A nanobody against ribonuclease VapC

The target is ribonuclease VapC: MRVILDTNVLLAALISPHGPPDMIYRAWRAARFELLTSAAQLDELRRVSRYPKLKTLLPAHRIGAMVNNMQRTIVLDVLPPLPEGVEANDPNDAFLLAMAMTGDADYLVTGDRRAGLLQRGHVGRTRIVTPAKFCAEAL

The starting nanobody, numbered sequentially like the target rather than by an antibody scheme, is: EVQLVESGGGLVQAGGSLRLSCVASGINLSSSLTAWYRQPPGNERDWVATIIDEVTAYADSVKGRFTVSRDNAKNTLYLQMNSLEPEDTATYYCWDNRKDIWGQGTLVTVSS

Modelled complex:
């Protein structure tokens, strides 16, 4: 089972223990599914680790450890543009959809109520679900 | 184009309550890590509370007294402040990580 975790889900896992994002991250660390990431997602996480405003909440060493763990999973090198008929206005949404299609993901997990992603429900074979729904049906 | 506007500050007696609002335009708060900070007079800006998706976190000094929430339909971030103390006197700012922007702030004064 191949799973994409939205960057916000990964950050939420570090911020709040025992919630669905943390349970999903721990399930990945226990080899219960394959995580798909990309060079661009890893770079985004590294940028967040350098935000002085987030230092107390997200210490750089915790984000760094997460990035190091994620580098050993499936890392998508190149993300082609979205095909015709697949649109997103938010660059982060477009990026996640591109990862899902390129990696042939089973799940895209997002906790954000962004317009488009959760309402879309899926892209190709990839199901788009909340962390709570992913825990309930896939773990 | 992108703007955050705080409101709801004022003068309140110790033990009182206030609710701060931060209205966003040009950005969708539901897709961001957003936070409240405060700057006490003569001091640096300190982290207060954060919301990302359904997850919240608080500074130890406000935990149990303050609640951060978000209304996605109104694109508005809230801070409910209860059991206010004189030490809570500060200018309160909302912040958005995706655009790295601040609002202009709203002053809260807690009298003893």
């Amino acid at each position: 089972m191949r799973v994409i975790l939205d960057t916000n889900v990964l950050l939420a896992a570090l911020i709040s223990p025992h919630g669905p994002p943390d349970m999903i991250y721990r399930a990945w660390r226990a080899a219960r599914f394959e995580l798909l990431t990309s060079a661009a997602q890893l770079d985004e996480l590294r940028r967040v680790s350098r935000y002085p405003k987030l230092k107390t909440l997200l210490p750089a060493h915790r984000i760094g450890a997460m990035v190091n763990n994620m580098q050993r999973t499936i890392v998508l090198d190149v993300l082609p543009p979205l095909p015709e008929g697949v649109e997103a206005n938010d660059p982060n949404d477009a990026f996640l959809l591109a990862m899902a299609m390129t990696g042939d993901a089973d799940y895209l997990v997002t906790g954000d109520r962004r317009a488009g992603l959760l309402q879309r429900g899926h892209v190709g074979r990839t199901r788009i679900v909340t962390p709570a729904k992913f825990c309930a049906e896939a773990l | 184009e992108v703007q955050l506007v705080e409101s709801g500050g004022g003068l309140v007696q110790a033990g009182g309550s206030l609710r701060l609002s931060c209205v966003a335009s040009g950005i969708n708060l539901s897709s961001s890590l957003t936070a409240w900070y405060r700057q006490p007079p003569g001091n640096e800006r300190d982290w207060v509370a954060t919301i990302i998706d359904e997850v919240t976190a608080y500074a130890d000094s406000v935990k149990g007294r303050f609640t951060v929430s978000r209304d996605n339909a109104k694109n508005t971030l809230y801070l409910q402040m209860n059991s206010l103390e004189p030490e809570d006197t500060a200018t309160y700012y909302c912040w958005d990580n995706r655009k790295d922007i601040w609002g202009q702030g709203t002053l809260v004064t807690v009298s003893s």

Every structure and binding outcome described here comes from computation, not measurement.

The first candidate puts tyrosine in place of the binder's Asp100, and the model estimates that this diminishes binding. The aspartate, in CDR3, forms a salt bridge with the target's Lys53, which a neutral ring cannot reproduce. The variant has no reliable modelled placement, and the starting design remains the baseline.

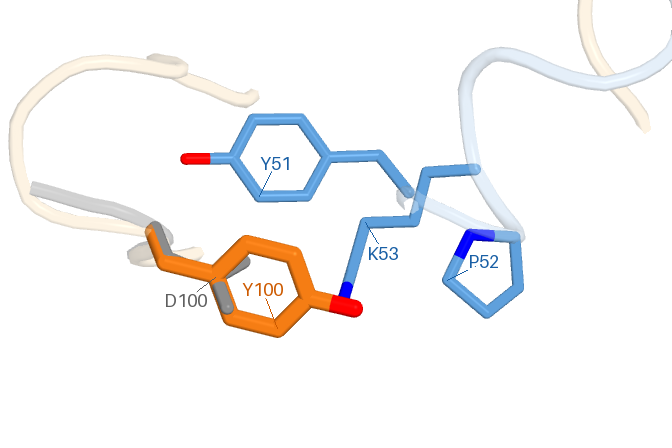
Tyrosine replacing Asp100, overlaid on the earlier pose near target Tyr51 and Lys53, with the old side chain gray, the new one orange and target residues blue. Dashes in these pictures mark polar contacts in a single prediction; the text follows the consensus of the predictions, so the two can differ.

Introducing tyrosine in place of Ser30 and valine in place of Ser31, both in CDR1, raises the binder's predicted affinity. Ser30 hydrogen bonds to the target's Asp112, whereas the longer tyrosine lies against Asp112 and Arg114 and hydrogen bonds to Asp93 and Arg114. Val31 keeps the backbone hydrogen bond to target Asn8 but loses the one to Asp112. The ring's reach may help, though neither change is tested alone. Both enter the baseline.

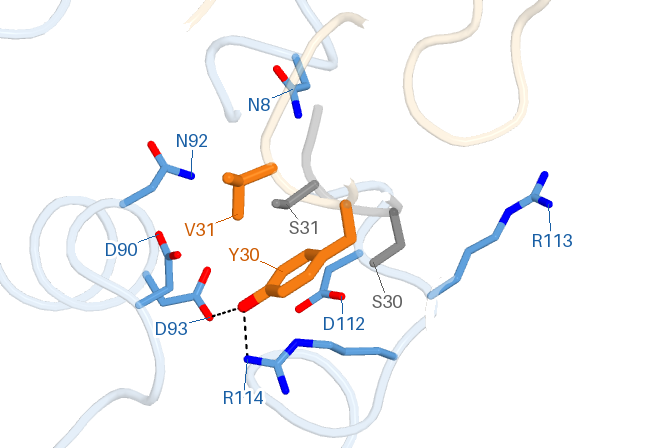
Tyrosine and valine replacing Ser30 and Ser31, beside target Asn8, Asp93, Asp112 and Arg114.

In the modelled complex, a candidate with lysine in place of the binder's Asp53 and leucine in place of its Trp95 binds far less favorably than the baseline. Asp53, in CDR2, rests against the target's Asn8 and Gly111, while Trp95, in CDR3, covers Tyr51, Lys53 and Leu54. Reversing a charge and shrinking an aromatic side chain could each be costly. No dependable pose emerges, and both changes are dropped.

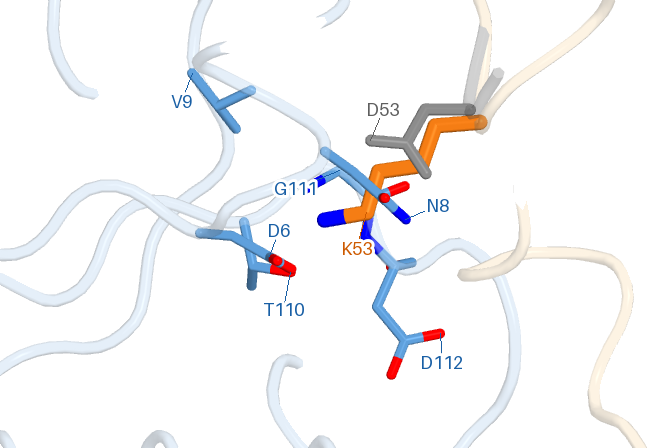
Lysine replacing Asp53, overlaid on the earlier pose near target Asp6, Asn8 and Gly111.

The expectation for aspartate in place of the binder's Tyr30, together with arginine in place of its Asp100, is much weaker binding. The first change brings a negative charge near the target's Asp93 and Asp112, and the second puts a positive charge where Asp100 pairs with target Lys53. Repulsion is plausible at either site, but the model cannot place this candidate with certainty. The baseline stands.

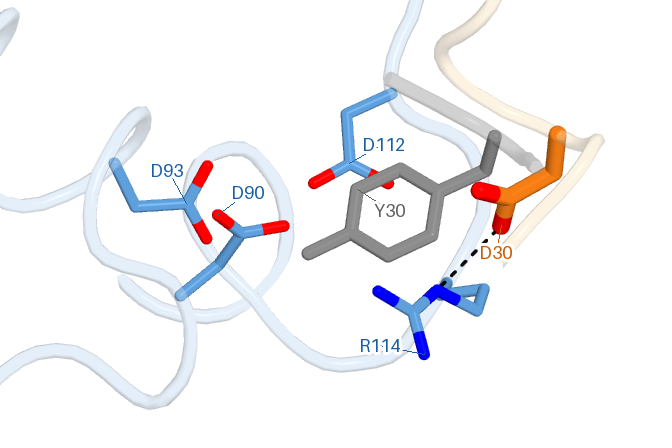
Aspartate replacing Tyr30, near target Asp90, Asp93, Asp112 and Arg114.

Asparagine in place of Asp100 is predicted to leave the binder less able to bind. The similarly sized amide still touches the target's Tyr51 but gives up the salt bridge to Lys53, and a hydrogen bond from binder Asn28 to target Asp90 also disappears. Charge pairing with Lys53 appears useful in this setting, and the aspartate stays.

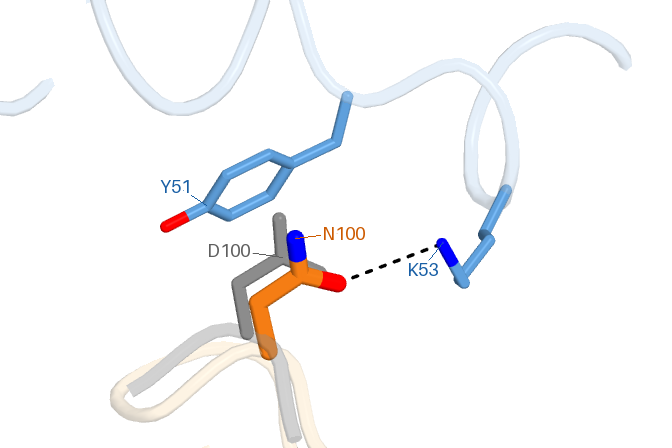
Asparagine replacing Asp100, beside target Tyr51 and Lys53.

The model estimates that tyrosine in place of the binder's Arg98 reduces binding. In the baseline, this CDR3 arginine forms a salt bridge with the target's Glu44 and leans on Asn92, while the tyrosine merely grazes Pro91. Binder Asn28 again loses its bond to target Asp90. New contacts from binder Asp53 and Asn97 apparently do not compensate, so arginine is retained.

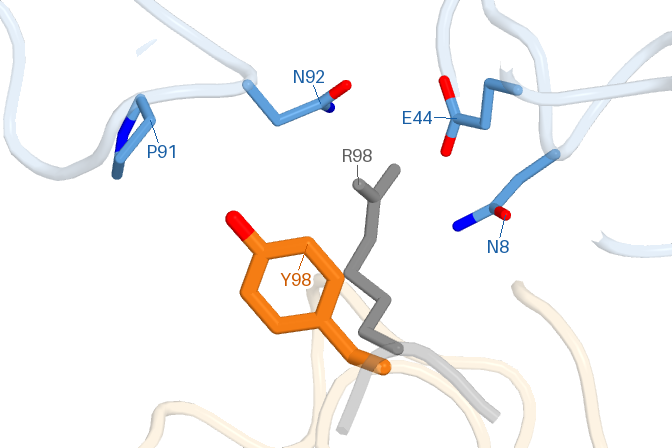
Tyrosine replacing Arg98, near target Glu44, Pro91 and Asn92.

Introducing isoleucine in place of Asn97, also in CDR3, increases predicted affinity. The asparagine makes a backbone hydrogen bond to the target's Tyr51; the isoleucine instead nestles against Tyr51 and Leu54, a nonpolar surface that probably suits a branched hydrocarbon. The surrounding contacts shift too. Binder Leu33 moves from target Leu54 to Ile15, and the binder's own Glu44, in the framework, gains a salt bridge with target Lys53. This candidate becomes the baseline.

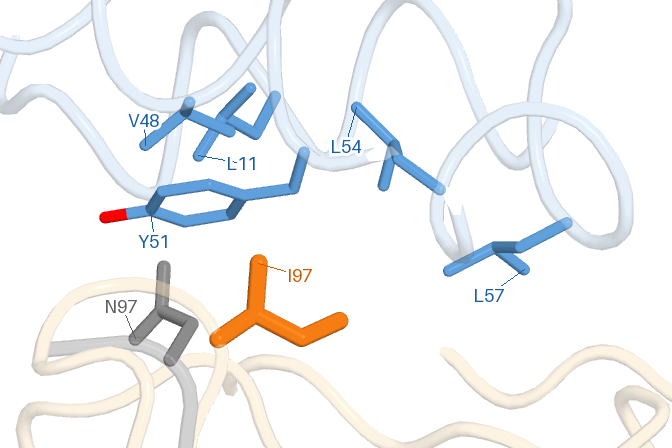
Isoleucine replacing Asn97, among target Val48, Tyr51, Leu54 and Leu57.

Modelled on this new background, tyrosine in place of the binder's Arg98 binds less favorably than the baseline. This time the ring is well engaged, touching the target's Thr7, Leu11, Glu44 and Val48, keeping the hydrogen bond to Asn8 and adding a backbone one to Arg47. Yet the salt bridge to target Glu44 is lost, as before, and binder framework contacts with target Lys53 fall away. Extra packing seems a poor substitute for the charge pair, and Arg98 stays.

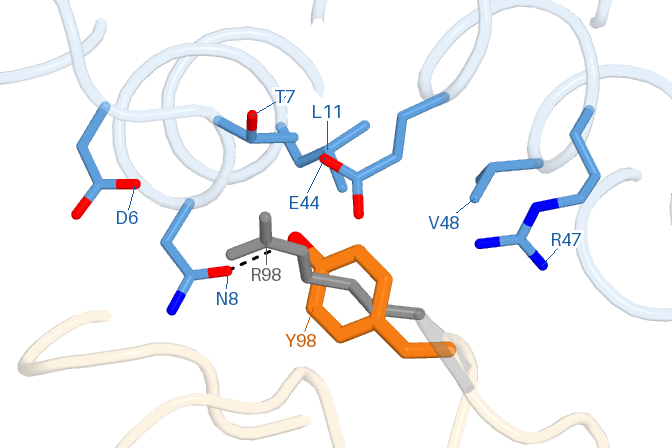
Tyrosine replacing Arg98, among target Thr7, Asn8, Leu11, Glu44 and Val48.

The prediction for leucine in place of the binder's Trp95, now on its own, is greatly weakened binding. The broad indole spans the target's Tyr51, Lys53 and Leu54, but leucine reaches only Tyr51. Binder Asp100 and Trp102 gain hydrogen bonds to that tyrosine, while packing against target Ile15 and Thr56 is lost. The position seems to need a large flat surface, so tryptophan is kept.

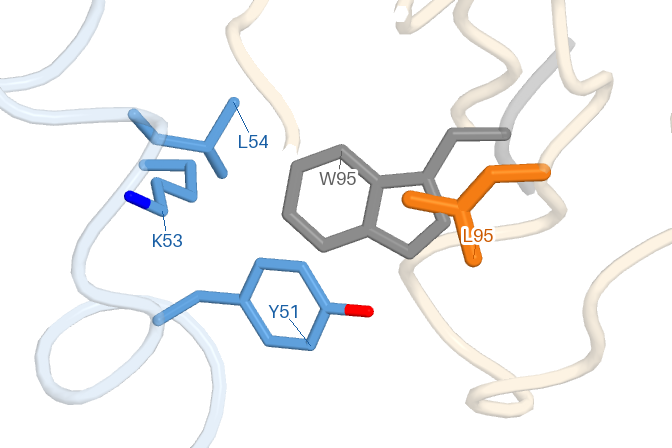
Leucine replacing Trp95, beside target Tyr51, Lys53 and Leu54.

Valine in place of Ile52 with serine in place of Ala57, both in CDR2, is expected to leave the binder far less able to bind. Ile52 fits against the target's Asn8, Leu11 and Ala12, and the shorter valine falls short of Leu11. Binder Ile97 also loses target Leu54. Serine, like alanine, only brushes target Ile15. The contacts point toward position 52 without proving it responsible, and neither change is kept.

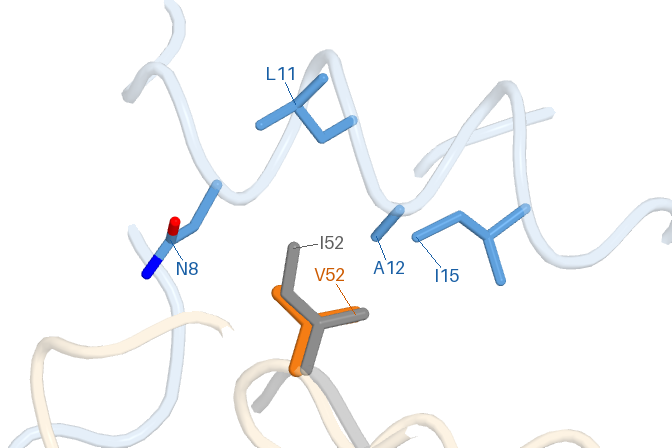
Valine replacing Ile52, near target Asn8, Leu11, Ala12 and Ile15.

The model estimates that lysine in place of the binder's Tyr30, with leucine in place of its Ser32, lessens binding. Tyr30 by now rests against the target's Arg113; the lysine contacts Asp90, Arg114 and Ala115 and forms a salt bridge with Asp93. Leu32, like the serine, hardly meets the target. However, binder Val31 loses its backbone bond to target Asn8, and binder Glu44 its bridge to target Lys53. These losses may outweigh the new pairing, and the baseline is unchanged.

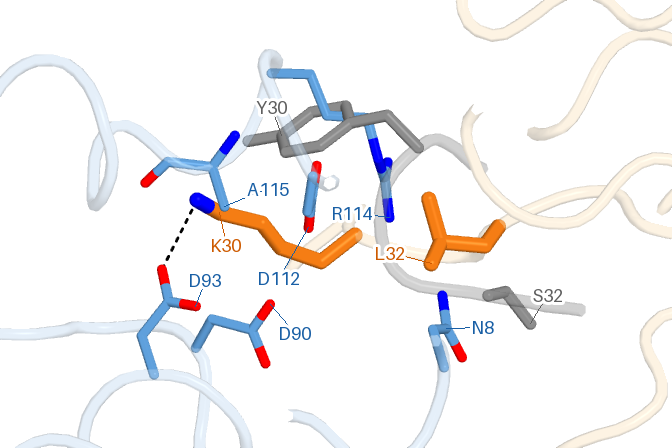
Lysine and leucine replacing Tyr30 and Ser32, with the old binder overlaid on the new pose near target Asn8, Asp93 and Arg114.

Introducing isoleucine in place of the binder's Val31 and leucine in place of its Ile52 sharply lowers predicted affinity. Both original residues contact the target's Asn8, and Ile52 also meets Leu11 and Ala12. An added carbon or a relocated branch might upset a close fit, but without a trustworthy pose the cause is unresolved. Both changes are discarded.

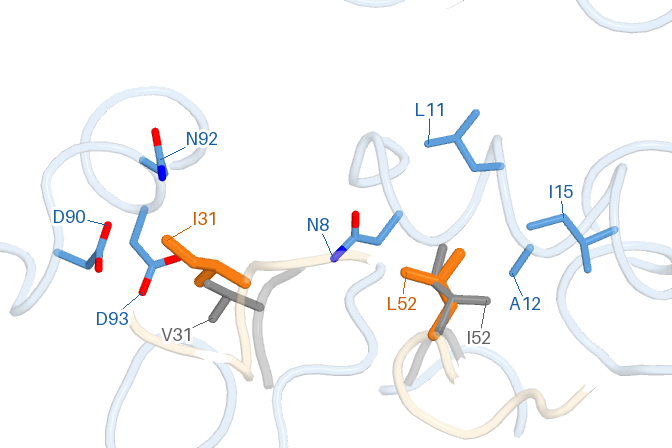
Isoleucine and leucine replacing Val31 and Ile52, near target Asn8, Leu11 and Ala12.

In the computed complex, a candidate with threonine in place of both Ser32 and Ala57 of the binder binds less favorably than the baseline. Position 32 still only skims the target's Asn8, while Thr57 makes fuller contact than alanine, meeting Ile15 and Ser16. Binder Ile97 slips off target Leu54, but the contacts offer no clear explanation. The baseline holds.

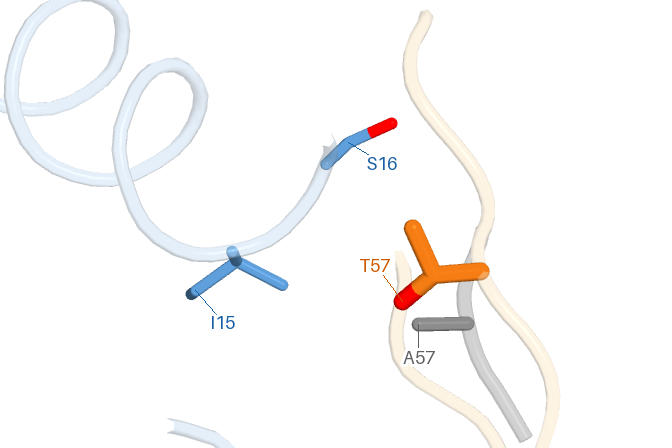
Threonine replacing Ala57, beside target Ile15 and Ser16.

The expectation for phenylalanine in place of the binder's Leu33, with asparagine in place of its Asp100, is stronger binding. Leu33, in CDR1, touches only the target's Ile15, whereas the ring spreads across Leu11, Ile15, Leu54 and Leu57. Asn100 keeps the contact with target Tyr51. Asp100 has no salt bridge in this baseline, where binder Glu44 pairs with target Lys53, so its charge may now be dispensable. Fuller hydrophobic coverage is a plausible reason for the gain, though phenylalanine is never tested alone. Both changes join the baseline.

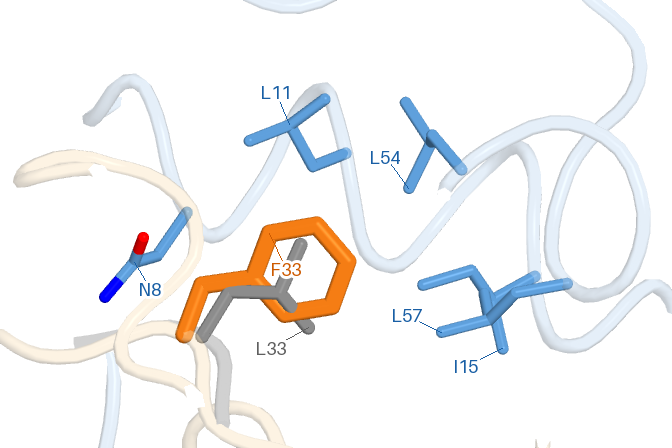
Phenylalanine replacing Leu33, among target Leu11, Ile15, Leu54 and Leu57.

Phenylalanine in place of Ile52, with glutamine in place of Asn100, is predicted to leave the binder much less able to bind. The ring may be too bulky for isoleucine's site against the target's Asn8, Leu11 and Ala12, and glutamine lengthens the side chain beside Tyr51. The variant's placement is too uncertain to distinguish these effects, and neither change is adopted.

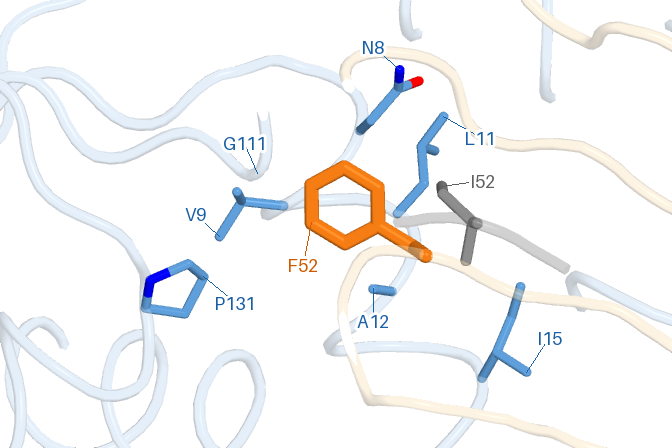
Phenylalanine replacing Ile52, near target Asn8, Leu11, Ala12 and Ile15.

The best design overall carries Tyr30, Val31, Phe33, Ile97 and Asn100. Its interface is confidently modelled, and it is predicted to bind far better than the start.

Its sequence is: EVQLVESGGGLVQAGGSLRLSCVASGINLYVSFTAWYRQPPGNERDWVATIIDEVTAYADSVKGRFTVSRDNAKNTLYLQMNSLEPEDTATYYCWDIRKNIWGQGTLVTVSS

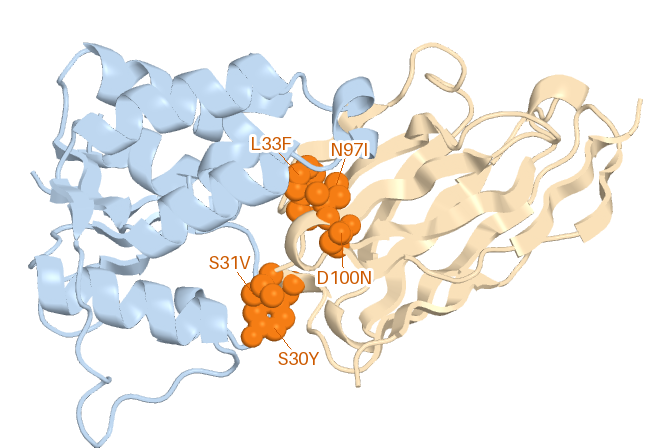
The final complex, with the target pale blue, the binder pale orange and side chains that differ from the start as orange spheres.

The predictions favor a binder that covers the target's hydrophobic helical surface: phenylalanine at 33 over Leu11, Ile15, Leu54 and Leu57, tryptophan at 95 across Tyr51, Lys53 and Leu54, and isoleucine at 97 against Leu54. They also favor isoleucine at 52, beside target Asn8, Leu11 and Ala12. Smaller, rebranched and larger replacements there all fare much worse, although each comes with another change.

Around this core, the favored design pairs binder Arg98 with target Glu44, and binder Glu44 with target Lys53, against which framework Tyr37 and Trp102 also rest. Val31, Asp53 and Arg98 of the binder hydrogen bond to target Asn8. Tyr30 arrives in a favorable pair of changes but is not among the final contacts, so its role is less certain.

The predictions argue against shrinking Trp95, trading the charge of Arg98 for a ring, enlarging position 100, or leaving target Lys53 without an acidic partner. They favor new contacts mainly when the existing packing and polar anchors survive.